# Design review: an antibody Fv against a *Chaetomium* peptidylprolyl isomerase

## The target and the starting design

The target is a peptidylprolyl isomerase from *Chaetomium*, an enzyme that helps proline peptide bonds switch between cis and trans; the chain used here may be one domain of it. Everything below, structures and outcomes alike, is computed; nothing has been measured in an assay.

Target sequence: MGVTRTTHVTGDGPQPVKGQTVTIEYTGWLKDTSQPSNRGKMFDTSVGGADFVTEIGIGRLITGWDEAVLDMRVGERATLDITSDYGYGEKGFHGHIPPNADLIFDVHLKAVQ

Starting design, heavy chain (HC) and light chain (LC): VH: EVKLEESGGGLVQPGGSMKLSCAASGFNLNDFSIDWVRQSPEKGLEWVAEIIRMMNYIAIHYAESVKGRFTVSRDDSKSSVYLQMNSLRAEDTGIYYCSGVNSDYWGQGTLVTVSA VL: QVVLTQSPGIMSASPGEKVTITCSASSSVWWLYWFQQKPGTSPKLWIYSADKLASGVPARFRGSGSGTSYSLTISRMEAEDAATYYCQQVTTSPITFGGGTKLEIK

Predicted complex (target, then binder):
Amino acid sequence: MGVTRTTHVTGDGPQPVKGQTVTIEYTGWLKDTSQPSNRGKMFDTSVGGADFVTEIGIGRLITGWDEAVLDMRVGERATLDITSDYGYGEKGFHGHIPPNADLIFDVHLKAVQ
Amino acid sequence: EVKLEESGGGLVQPGGSMKLSCAASGFNLNDFSIDWVRQSPEKGLEWVAEIIRMMNYIAIHYAESVKGRFTVSRDDSKSSVYLQMNSLRAEDTGIYYCSGVNSDYWGQGTLVTVSA
Amino acid sequence: QVVLTQSPGIMSASPGEKVTITCSASSSVWWLYWFQQKPGTSPKLWIYSADKLASGVPARFRGSGSGTSYSLTISRMEAEDAATYYCQQVTTSPITFGGGTKLEIK
């Protein structure tokens, strides 16, 4: 398992099906065990802007998201702890995600359609 | 097979304009970094601009030497990225490459010559 | 911005010689890439993440270093290794390149 989901608020809504469009509010950090709550540098967030709208489970996102979000229900808030092989891997994402970076995301699944 | 192909280079007078294209084939551009890099004998390889998309993160950055004169845009329906170059100067002369996916892929380059 | 300084600018090596090319960064970086370029062709990714060989790169090549000091080493120079080598950092924007090292065969 390259992703660990810790649920903070359970959701009562529908669970996404592979290929559906989800609406998610999130913040992402590089994982850094020397920092509080293992959250190092923030590299991305949707908070304060438009929610992230995307198809799920079809390989458009990093593996950690594609797998974990399918297990969530609308209304759920969770933390995703993602190992680098389920993230951006040994190459990272140039200028933004270093090689072999583990990631922490806080996610709120707001809708499925 | 993944391929990047530049086009649109040529001869242009100082103060003129030119638009370069970078056509991508064989890969998905949803999470990508495309960089424009130019090469000249005087300066070697010089980064010009980037367009980055990573989930909700979208950013375009320019080298100081071209800021305000060059504009990057994209057309996802054509899997293409463009570099609009205005107010061209002699020092903008060089071979322009697009480079993508953490510099794994480079096009063949297109020559831009800015000369009276 | 991060300045990359390559040394030497030009060098020659006989077949079988060990070759070392260096790249020094003005501030710490965690990504250093090396590119090989031969005349009339585009640069080719040669070494990524400081020490990993790109696909098809001969095992005689090695990348090493961390922080501000990086090197590319060829254990035994071969004629086909004559090229210009560039280092590149991609840790922060703007992406920057070293000035290049032209490696010639004697």
């Amino acid at each position: 398992m390259g992703v660990t989901r810790t649920t903070h608020v359970t959701g009562d809504g529908p669970q996404p099906v592979k290929g559906q469009t989800v609406t998610i509010e999130y913040t992402g950090w590089l994982k850094d065990t020397s920092q509080p709550s293992n959250r190092g540098k923030m590299f991305d967030t949707s908070v304060g802007g438009a929610d992230f709208v995307t198809e799920i489970g079809i390989g458009r996102l990093i593996t950690g998201w594609d797998e974990a979000v399918l297990d969530m229900r609308v209304g759920e808030r969770a933390t995703l702890d993602i190992t680098s092989d389920y993230g951006y891997g040994e190459k990272g994402f140039h200028g933004h995600i270093p090689p072999n970076a583990d990631l922490i995301f806080d996610v709120h699944l707001k809708a499925v359609q | 097979e993944v391929k990047l192909e530049e086009s649109g280079g040529g001869l242009v007078q100082p103060g003129g304009s030119m638009k370069l294209s970078c056509a991508a084939s064989g890969f998905n551009l949803n999470d990508f970094s495309i960089d424009w890099v130019r090469q000249s004998p005087e300066k070697g390889l010089e980064w010009v601009a980037e367009i980055i998309r990573m989930m909700n993160y979208i950013a375009i950055h320019y080298a100081e030497s071209v800021k305000g004169r060059f504009t990057v845009s994209r057309d996802d329906s054509k899997s293409s990225v463009y570099l609009q170059m205005n107010s061209l100067r002699a020092e903008d002369t060089g071979i322009y490459y697009c480079s993508g996916v953490n510099s794994d892929y480079w096009g063949q380059g297109t020559l831009v010559t800015v000369s009276a | 911005q991060v300045v990359l300084t390559q040394s030497p600018g030009i060098m020659s090596a006989s077949p079988g010689e060990k070759v070392t090319i260096t790249c020094s960064a003005s501030s710490s970086v965690w990504w250093l890439y090396w590119f090989q370029q031969k005349p009339g062709t585009s640069p080719k990714l040669w070494i990524y993440s400081a020490d990993k060989l790109a696909s098809g790169v001969p095992a005689r090549f090695r990348g090493s270093g961390s922080g501000t000091s990086y090197s590319l080493t060829i254990s035994r120079m071969e004629a086909e290794d004559a090229a210009t080598y560039y280092c590149q950092q991609v840790t922060t924007s703007p992406i920057t390149f070293g000035g290049g090292t032209k490696l010639e065969i004697k």

Numbering runs sequentially along each chain shown and is not an antibody numbering scheme.

HC supplies most of the modelled interface. In CDR-H2, M55 sits among the target's Y26, F52, W65 and F105, and M54 lies against the target's F43, Y88, F93 and I97. Between the strands and loops they cover, the backbones of N56 and Y57 hydrogen-bond to the target's Y26 and D44. In CDR-H3, D104 forms a salt bridge with the target's K91, while N102 bonds to the backbone of G92 and H94. LC covers the neighbouring loop: W31 and W30 lie near the target's prolines, V90 and I95 touch H94, and Y48 bonds to E90.

## Round 1: HC F32Y

Bottom line on HC F32Y: binding is predicted to be unaffected. This CDR-H1 residue grazes the target's F93 before and after the substitution. Tyrosine keeps the aromatic ring and adds a hydroxyl, which finds no new partner here, a plausible reason for the small effect. A new hydrogen bond from HC N30 to the target's T54 brings no visible gain. The starting design remains the current lead.

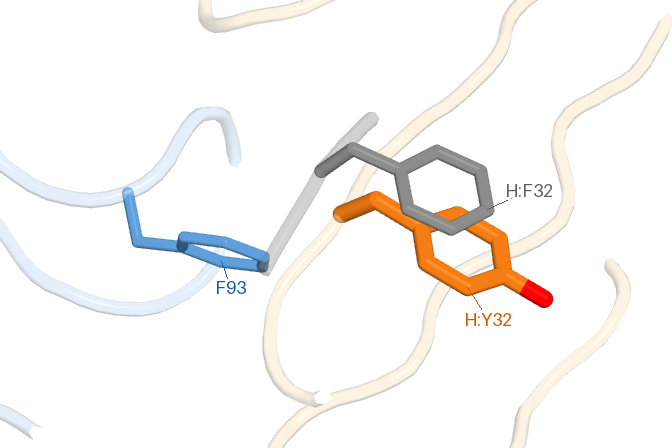
Close-up of HC F32Y beside the target's F93, with the old side chain gray, the new one orange and the target blue. These views use one predicted model apiece and draw its polar contacts as dashes; only those that persist from model to model count as bonds in the text.

## Round 2: HC M55L

The HC M55L variant is predicted to gain affinity for the target. Leucine in CDR-H2 keeps methionine's neighbours, the target's Y26, F52, W65 and F105. Its compact, nonpolar side chain may simply suit this largely aromatic pocket better. The gain comes despite the modelled loss of the HC D35 hydrogen bond to H94 and of LC K52's contact with E90. L55 is carried forward in the current lead.

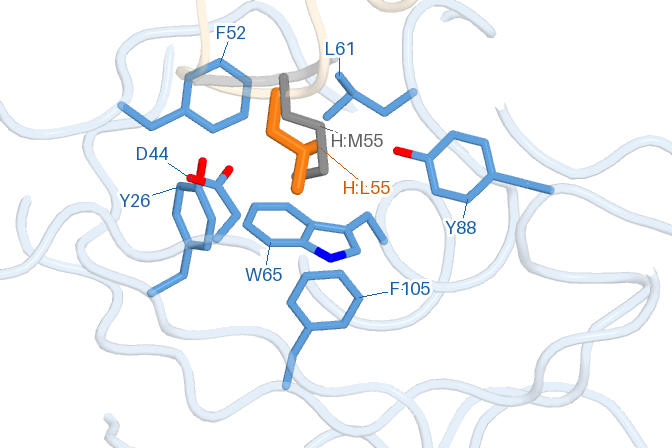
Close-up of HC M55L with the target's Y26, D44, F52, L61, W65, Y88 and F105.

## Round 3: HC S33H + L55M

HC S33H + L55M seems to diminish predicted affinity, and by a large margin. S33, in CDR-H1, lightly touches the target's F93 and H94; L55 fills the aromatic pocket. The variant yields no dependable placement, so its new contacts cannot be read. Methionine at 55 was already present in the starting design, but the pair was tested together and neither substitution can be singled out. The current lead keeps S33 and L55.

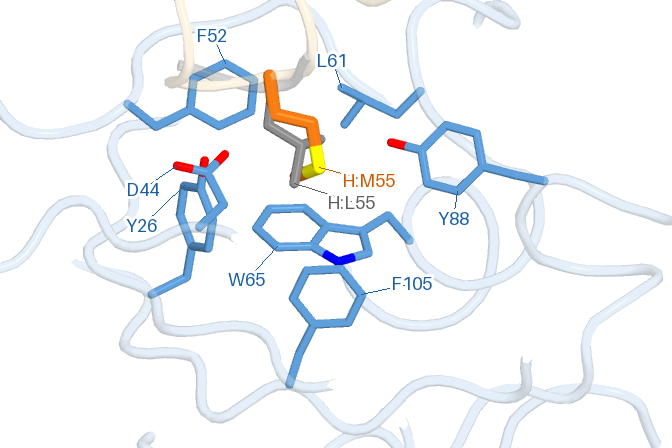
Close-up of HC L55M with the target's Y26, D44, F52, L61, W65, Y88 and F105.

## Round 4: HC S33N

The interface with the target after HC S33N is plausibly much less stable, according to the prediction. Serine again starts with only light contact to the target's F93 and H94, and asparagine gives no trustworthy pose to compare. Asparagine is larger and still polar, but nothing in the contacts explains so large a drop. S33 stays in the current lead.

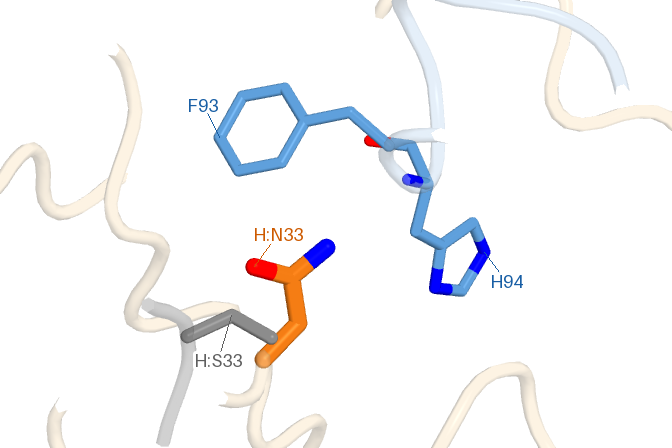
Close-up of HC S33N with the target's F93 and H94.

## Round 5: HC L29R + LC T92P

Think of HC L29R + LC T92P as a predicted upgrade to binding. In CDR-H1, L29 only brushes the target's G59 and R60. R29 hydrogen-bonds to the backbone of R60 and lies against R60 and I62, so a long, polar side chain plausibly makes better use of this loop. LC residue 92, in CDR-L3, has no steady target contact as threonine or proline. The pair was not separated, so the credit remains shared.

Elsewhere, HC D35 regains its hydrogen bond to H94, and the backbone of HC L55 now bonds to D44. Both substitutions join the current lead.

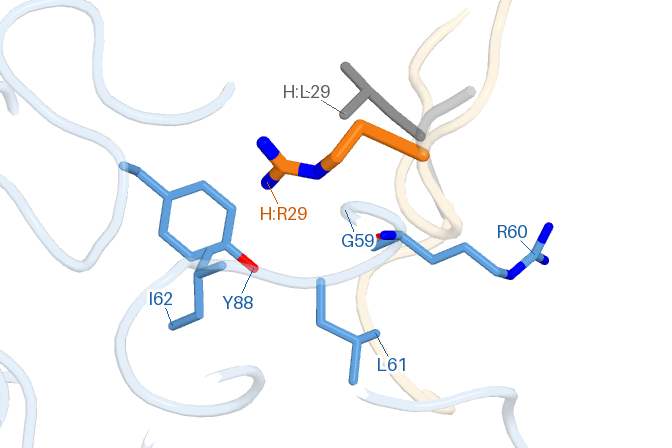
Close-up of HC L29R with the target's G59, R60, L61, I62 and Y88.

## Round 6: HC I52A + L55M

Bottom line on HC I52A + L55M: predicted binding is about the same. In CDR-H2, I52 rests against the target's F93 and H96; alanine, much smaller, leaves only slight contact with them. M55 retains the side-chain neighbours of L55 but loses the backbone hydrogen bond to D44. New contacts, including HC E50 bonding to H96, may offset these losses. The current lead keeps I52 and L55.

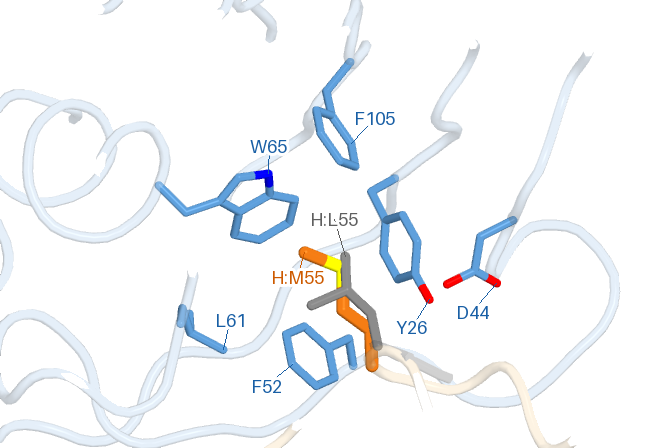
Close-up of HC L55M with the target's Y26, D44, F52, L61, W65 and F105.

## Round 7: HC N56F

The HC N56F variant is predicted to lose a great deal of affinity for the target. In the current lead, N56's side chain hydrogen-bonds to the backbone of the target's A50, while its own backbone bonds to Y26 and D44. Phenylalanine's side chain cannot form a comparable hydrogen bond, a likely contributor to the drop. With no reliable pose for the variant, the fate of the backbone bonds is unknown. N56 stays.

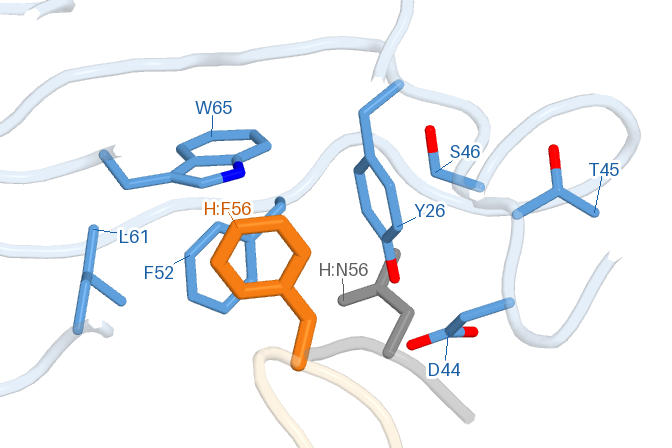
Close-up of HC N56F with the target's Y26, D44, T45, S46, F52, L61 and W65.

## Round 8: LC V90S

LC V90S seems to diminish affinity severely in the prediction. V90, in CDR-L3, lies against the target's H94, and S90 still does. Serine is smaller and more polar, so it may provide less nonpolar contact there. Some HC contacts also shift, including the loss of L55's contact with F105, but the modelled changes look modest beside the size of the drop. V90 stays in the current lead.

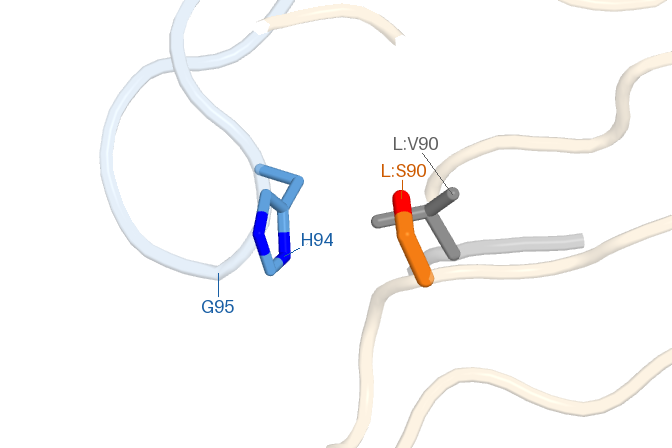
Close-up of LC V90S with the target's H94 and G95.

## Round 9: HC N30I + N56K

The interface with the target after HC N30I + N56K is plausibly more stable, by prediction. In CDR-H1, I30 repeats N30's contact with the target's F52 and its backbone-to-backbone hydrogen bond with R60. In CDR-H2, K56 preserves the backbone bonds to Y26 and D44. Its side chain bonds to the backbone of both A50 and D51, and it also touches S46.

Lysine's length and positive charge plausibly suit this stretch near acidic D51. The contacts point towards K56, but the substitutions were not tested apart. Both enter the current lead.

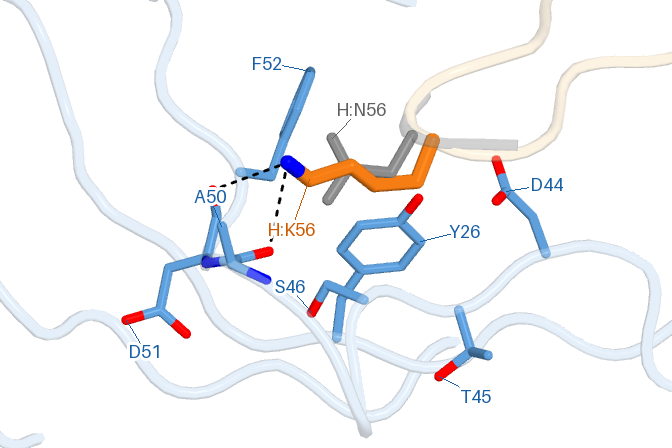
Close-up of HC N56K with the target's Y26, D44, T45, S46, A50, D51 and F52.

## Round 10: HC N28T + M54L

Think of HC N28T + M54L as a neutral edit for predicted binding. N28's side chain hydrogen-bonds to the backbone of the target's I58 and G59; T28 makes only slight contact with G59 and R60. In CDR-H2, L54 stays against F43, Y88, F93 and I97 but gives up M54's contacts with D44 and H96. Leucine preserves the nonpolar character at 54, which may help the variant hold level. The current lead retains N28 and M54.

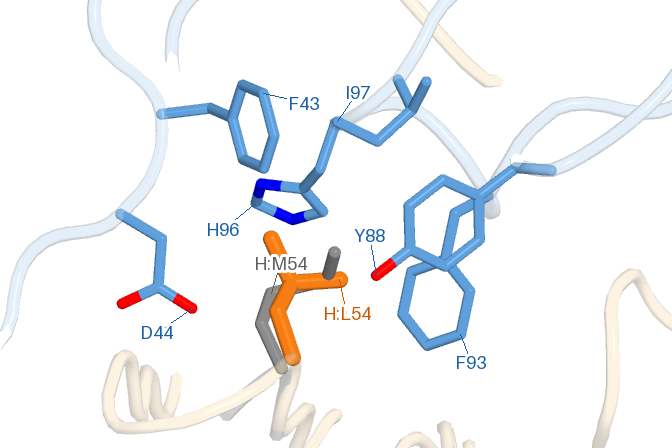
Close-up of HC M54L with the target's F43, D44, Y88, F93, H96 and I97.

## Round 11: HC N28T

Bottom line on HC N28T: binding is predicted to be essentially unaffected. On its own, the substitution again removes the side-chain hydrogen bonds to the backbone of the target's I58 and G59, leaving light contact with G59 and R60. LC W30 also loses its contact with P98. These bonds therefore appear to add little to the prediction, perhaps because the rest of the interface compensates. N28 stays in the current lead.

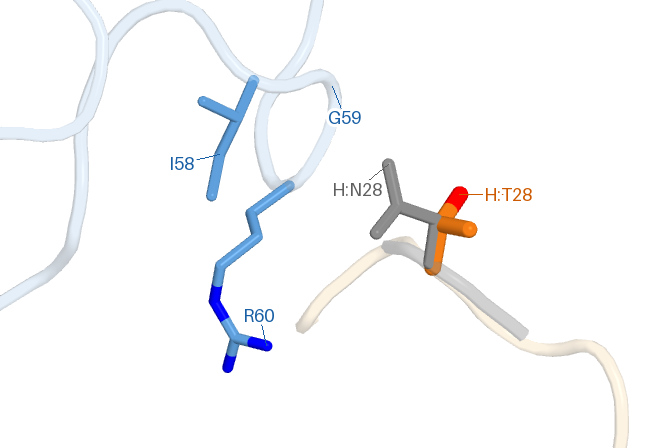
Close-up of HC N28T with the target's I58, G59 and R60.

## Round 12: HC S33Y + Y57F

The HC S33Y + Y57F variant will, by prediction, roughly keep the affinity of the current lead. Y33 maintains contact with the target's F93 and adds H94. F57 keeps Y57's backbone hydrogen bond to D44 and its contacts with D44 and H96. Since the pose shows no target hydrogen bond from Y57's hydroxyl, removing that group plausibly costs little. S33 and Y57 remain in the lead.

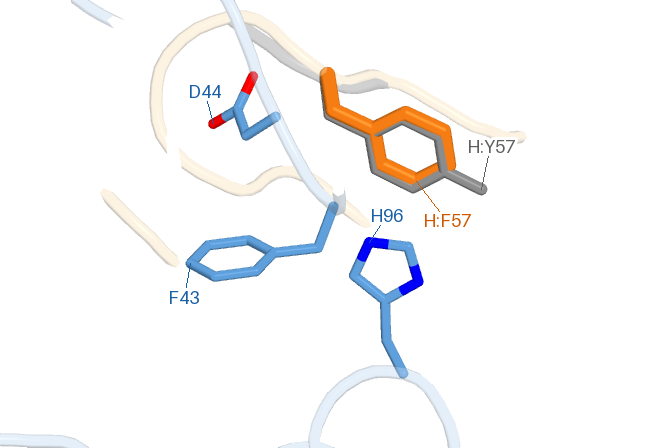
Close-up of HC Y57F with the target's F43, D44 and H96.

## Round 13: HC S33N

HC S33N seems to leave predicted affinity largely intact. N33 touches the target's F93, as S33 does, and adds H94, while LC W30 loses P98. The same substitution looked very damaging in Round 4, before R29, I30 and K56 in HC and P92 in LC joined the lead. Its effect evidently depends on the surrounding design, though the contacts do not show why. S33 stays.

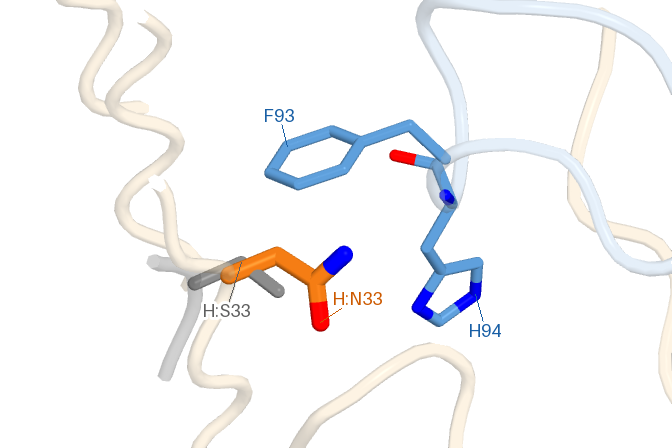
Close-up of HC S33N with the target's F93 and H94.

## Round 14: HC M54L

The interface with the target after HC M54L is plausibly about as stable as before, in the model's estimate. L54 keeps the target's F43, Y88, F93 and I97 as neighbours and loses D44 and H96. HC D31 also loses its hydrogen bond to Y88, while HC I52 regains H96 and HC L55 regains F105. Either nonpolar side chain appears to serve this patch. M54 remains in the current lead.

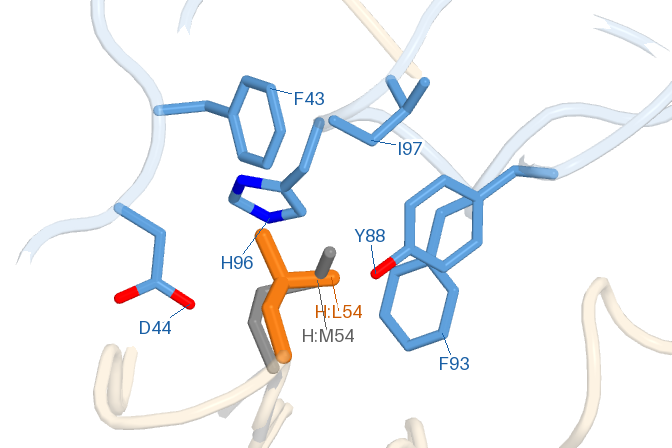
Close-up of HC M54L with the target's F43, D44, Y88, F93, H96 and I97.

## Round 15: LC L32F

Think of LC L32F as a neutral edit for binding, as predicted. This CDR-L1 position has no steady contact with the target as leucine or phenylalanine, which plausibly explains the small effect. LC W30 loses its contact with the target's P98, without a clear penalty. L32 stays in the current lead.

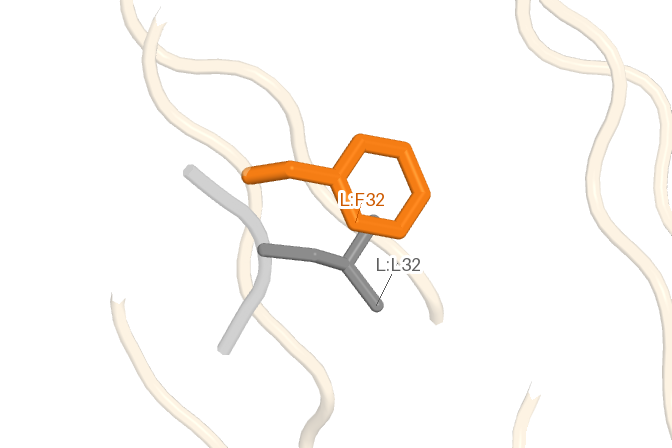
Close-up of LC L32F, with no target residue close enough to be drawn.

## Round 16: HC R29I + D104A

Bottom line on HC R29I + D104A: much poorer binding is predicted. R29 lies along the target's R60, L61 and I62, while D104 forms the salt bridge with K91. Alanine has no charge with which to keep that bridge, a plausible part of the loss. There is no dependable pose for the variant, and the pair cannot be divided into separate effects. The lead keeps R29 and D104.

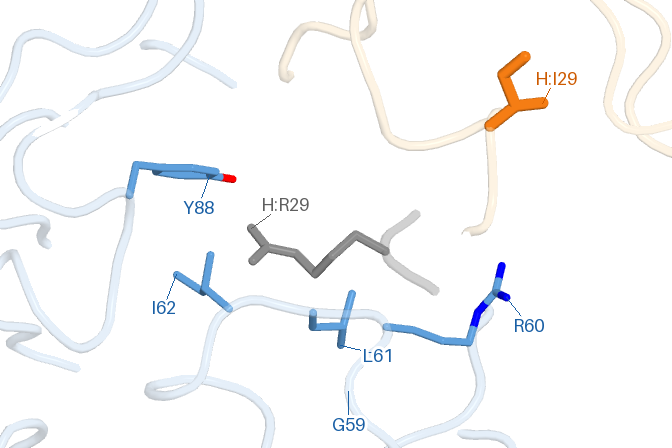
Close-up of HC R29I, laid onto the earlier design's pose, with the target's G59, R60, L61, I62 and Y88.

## The best design

The best design is the lead from Round 9. It carries L29R, N30I, M55L and N56K in HC and T92P in LC, and is predicted to bind far better than the starting design.

Best design, HC and LC: VH: EVKLEESGGGLVQPGGSMKLSCAASGFNRIDFSIDWVRQSPEKGLEWVAEIIRMLKYIAIHYAESVKGRFTVSRDDSKSSVYLQMNSLRAEDTGIYYCSGVNSDYWGQGTLVTVSA VL: QVVLTQSPGIMSASPGEKVTITCSASSSVWWLYWFQQKPGTSPKLWIYSADKLASGVPARFRGSGSGTSYSLTISRMEAEDAATYYCQQVTPSPITFGGGTKLEIK

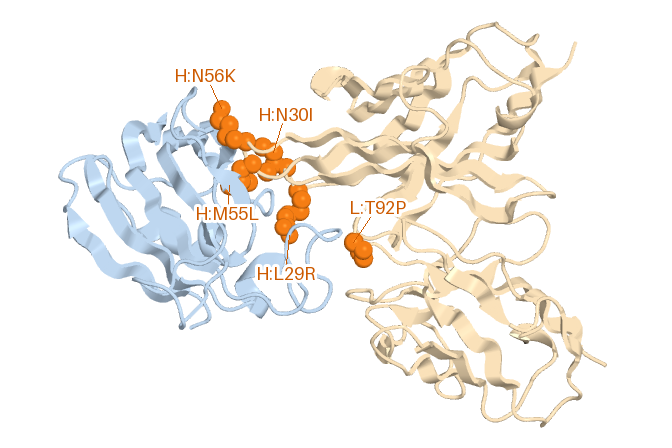
The whole final complex, with the target pale blue, the binder pale orange and the side chains that differ from the start shown as orange spheres.

## What this target wants from a binder

The predictions favor a heavy chain that fills the target's nonpolar patches and bonds to its exposed backbone. At HC 55, a nonpolar side chain suits the pocket of Y26, F52 and W65. Leucine is favored over methionine when tested alone, though methionine held level alongside I52A. At HC 54, methionine and leucine both serve the patch around F43, Y88, F93 and I97.

At HC 56, favor a side chain that can hydrogen-bond to the backbone near A50 and D51. Asparagine works and lysine looks promising, with its credit shared with I30; phenylalanine is best avoided. Arginine at HC 29 is a reasonable choice along R60 to I62, but its benefit was never isolated. Keeping the acid at HC 104 opposite K91 is prudent, with the same caution.

On the light chain, keep valine at 90 against H94 and avoid serine. HC 28 and HC 32 tolerate the changes tried, as does LC 32, away from the interface. HC 33 deserves care: asparagine there swings from very harmful to neutral as the surrounding design changes, so substitutions are worth retesting whenever the lead moves.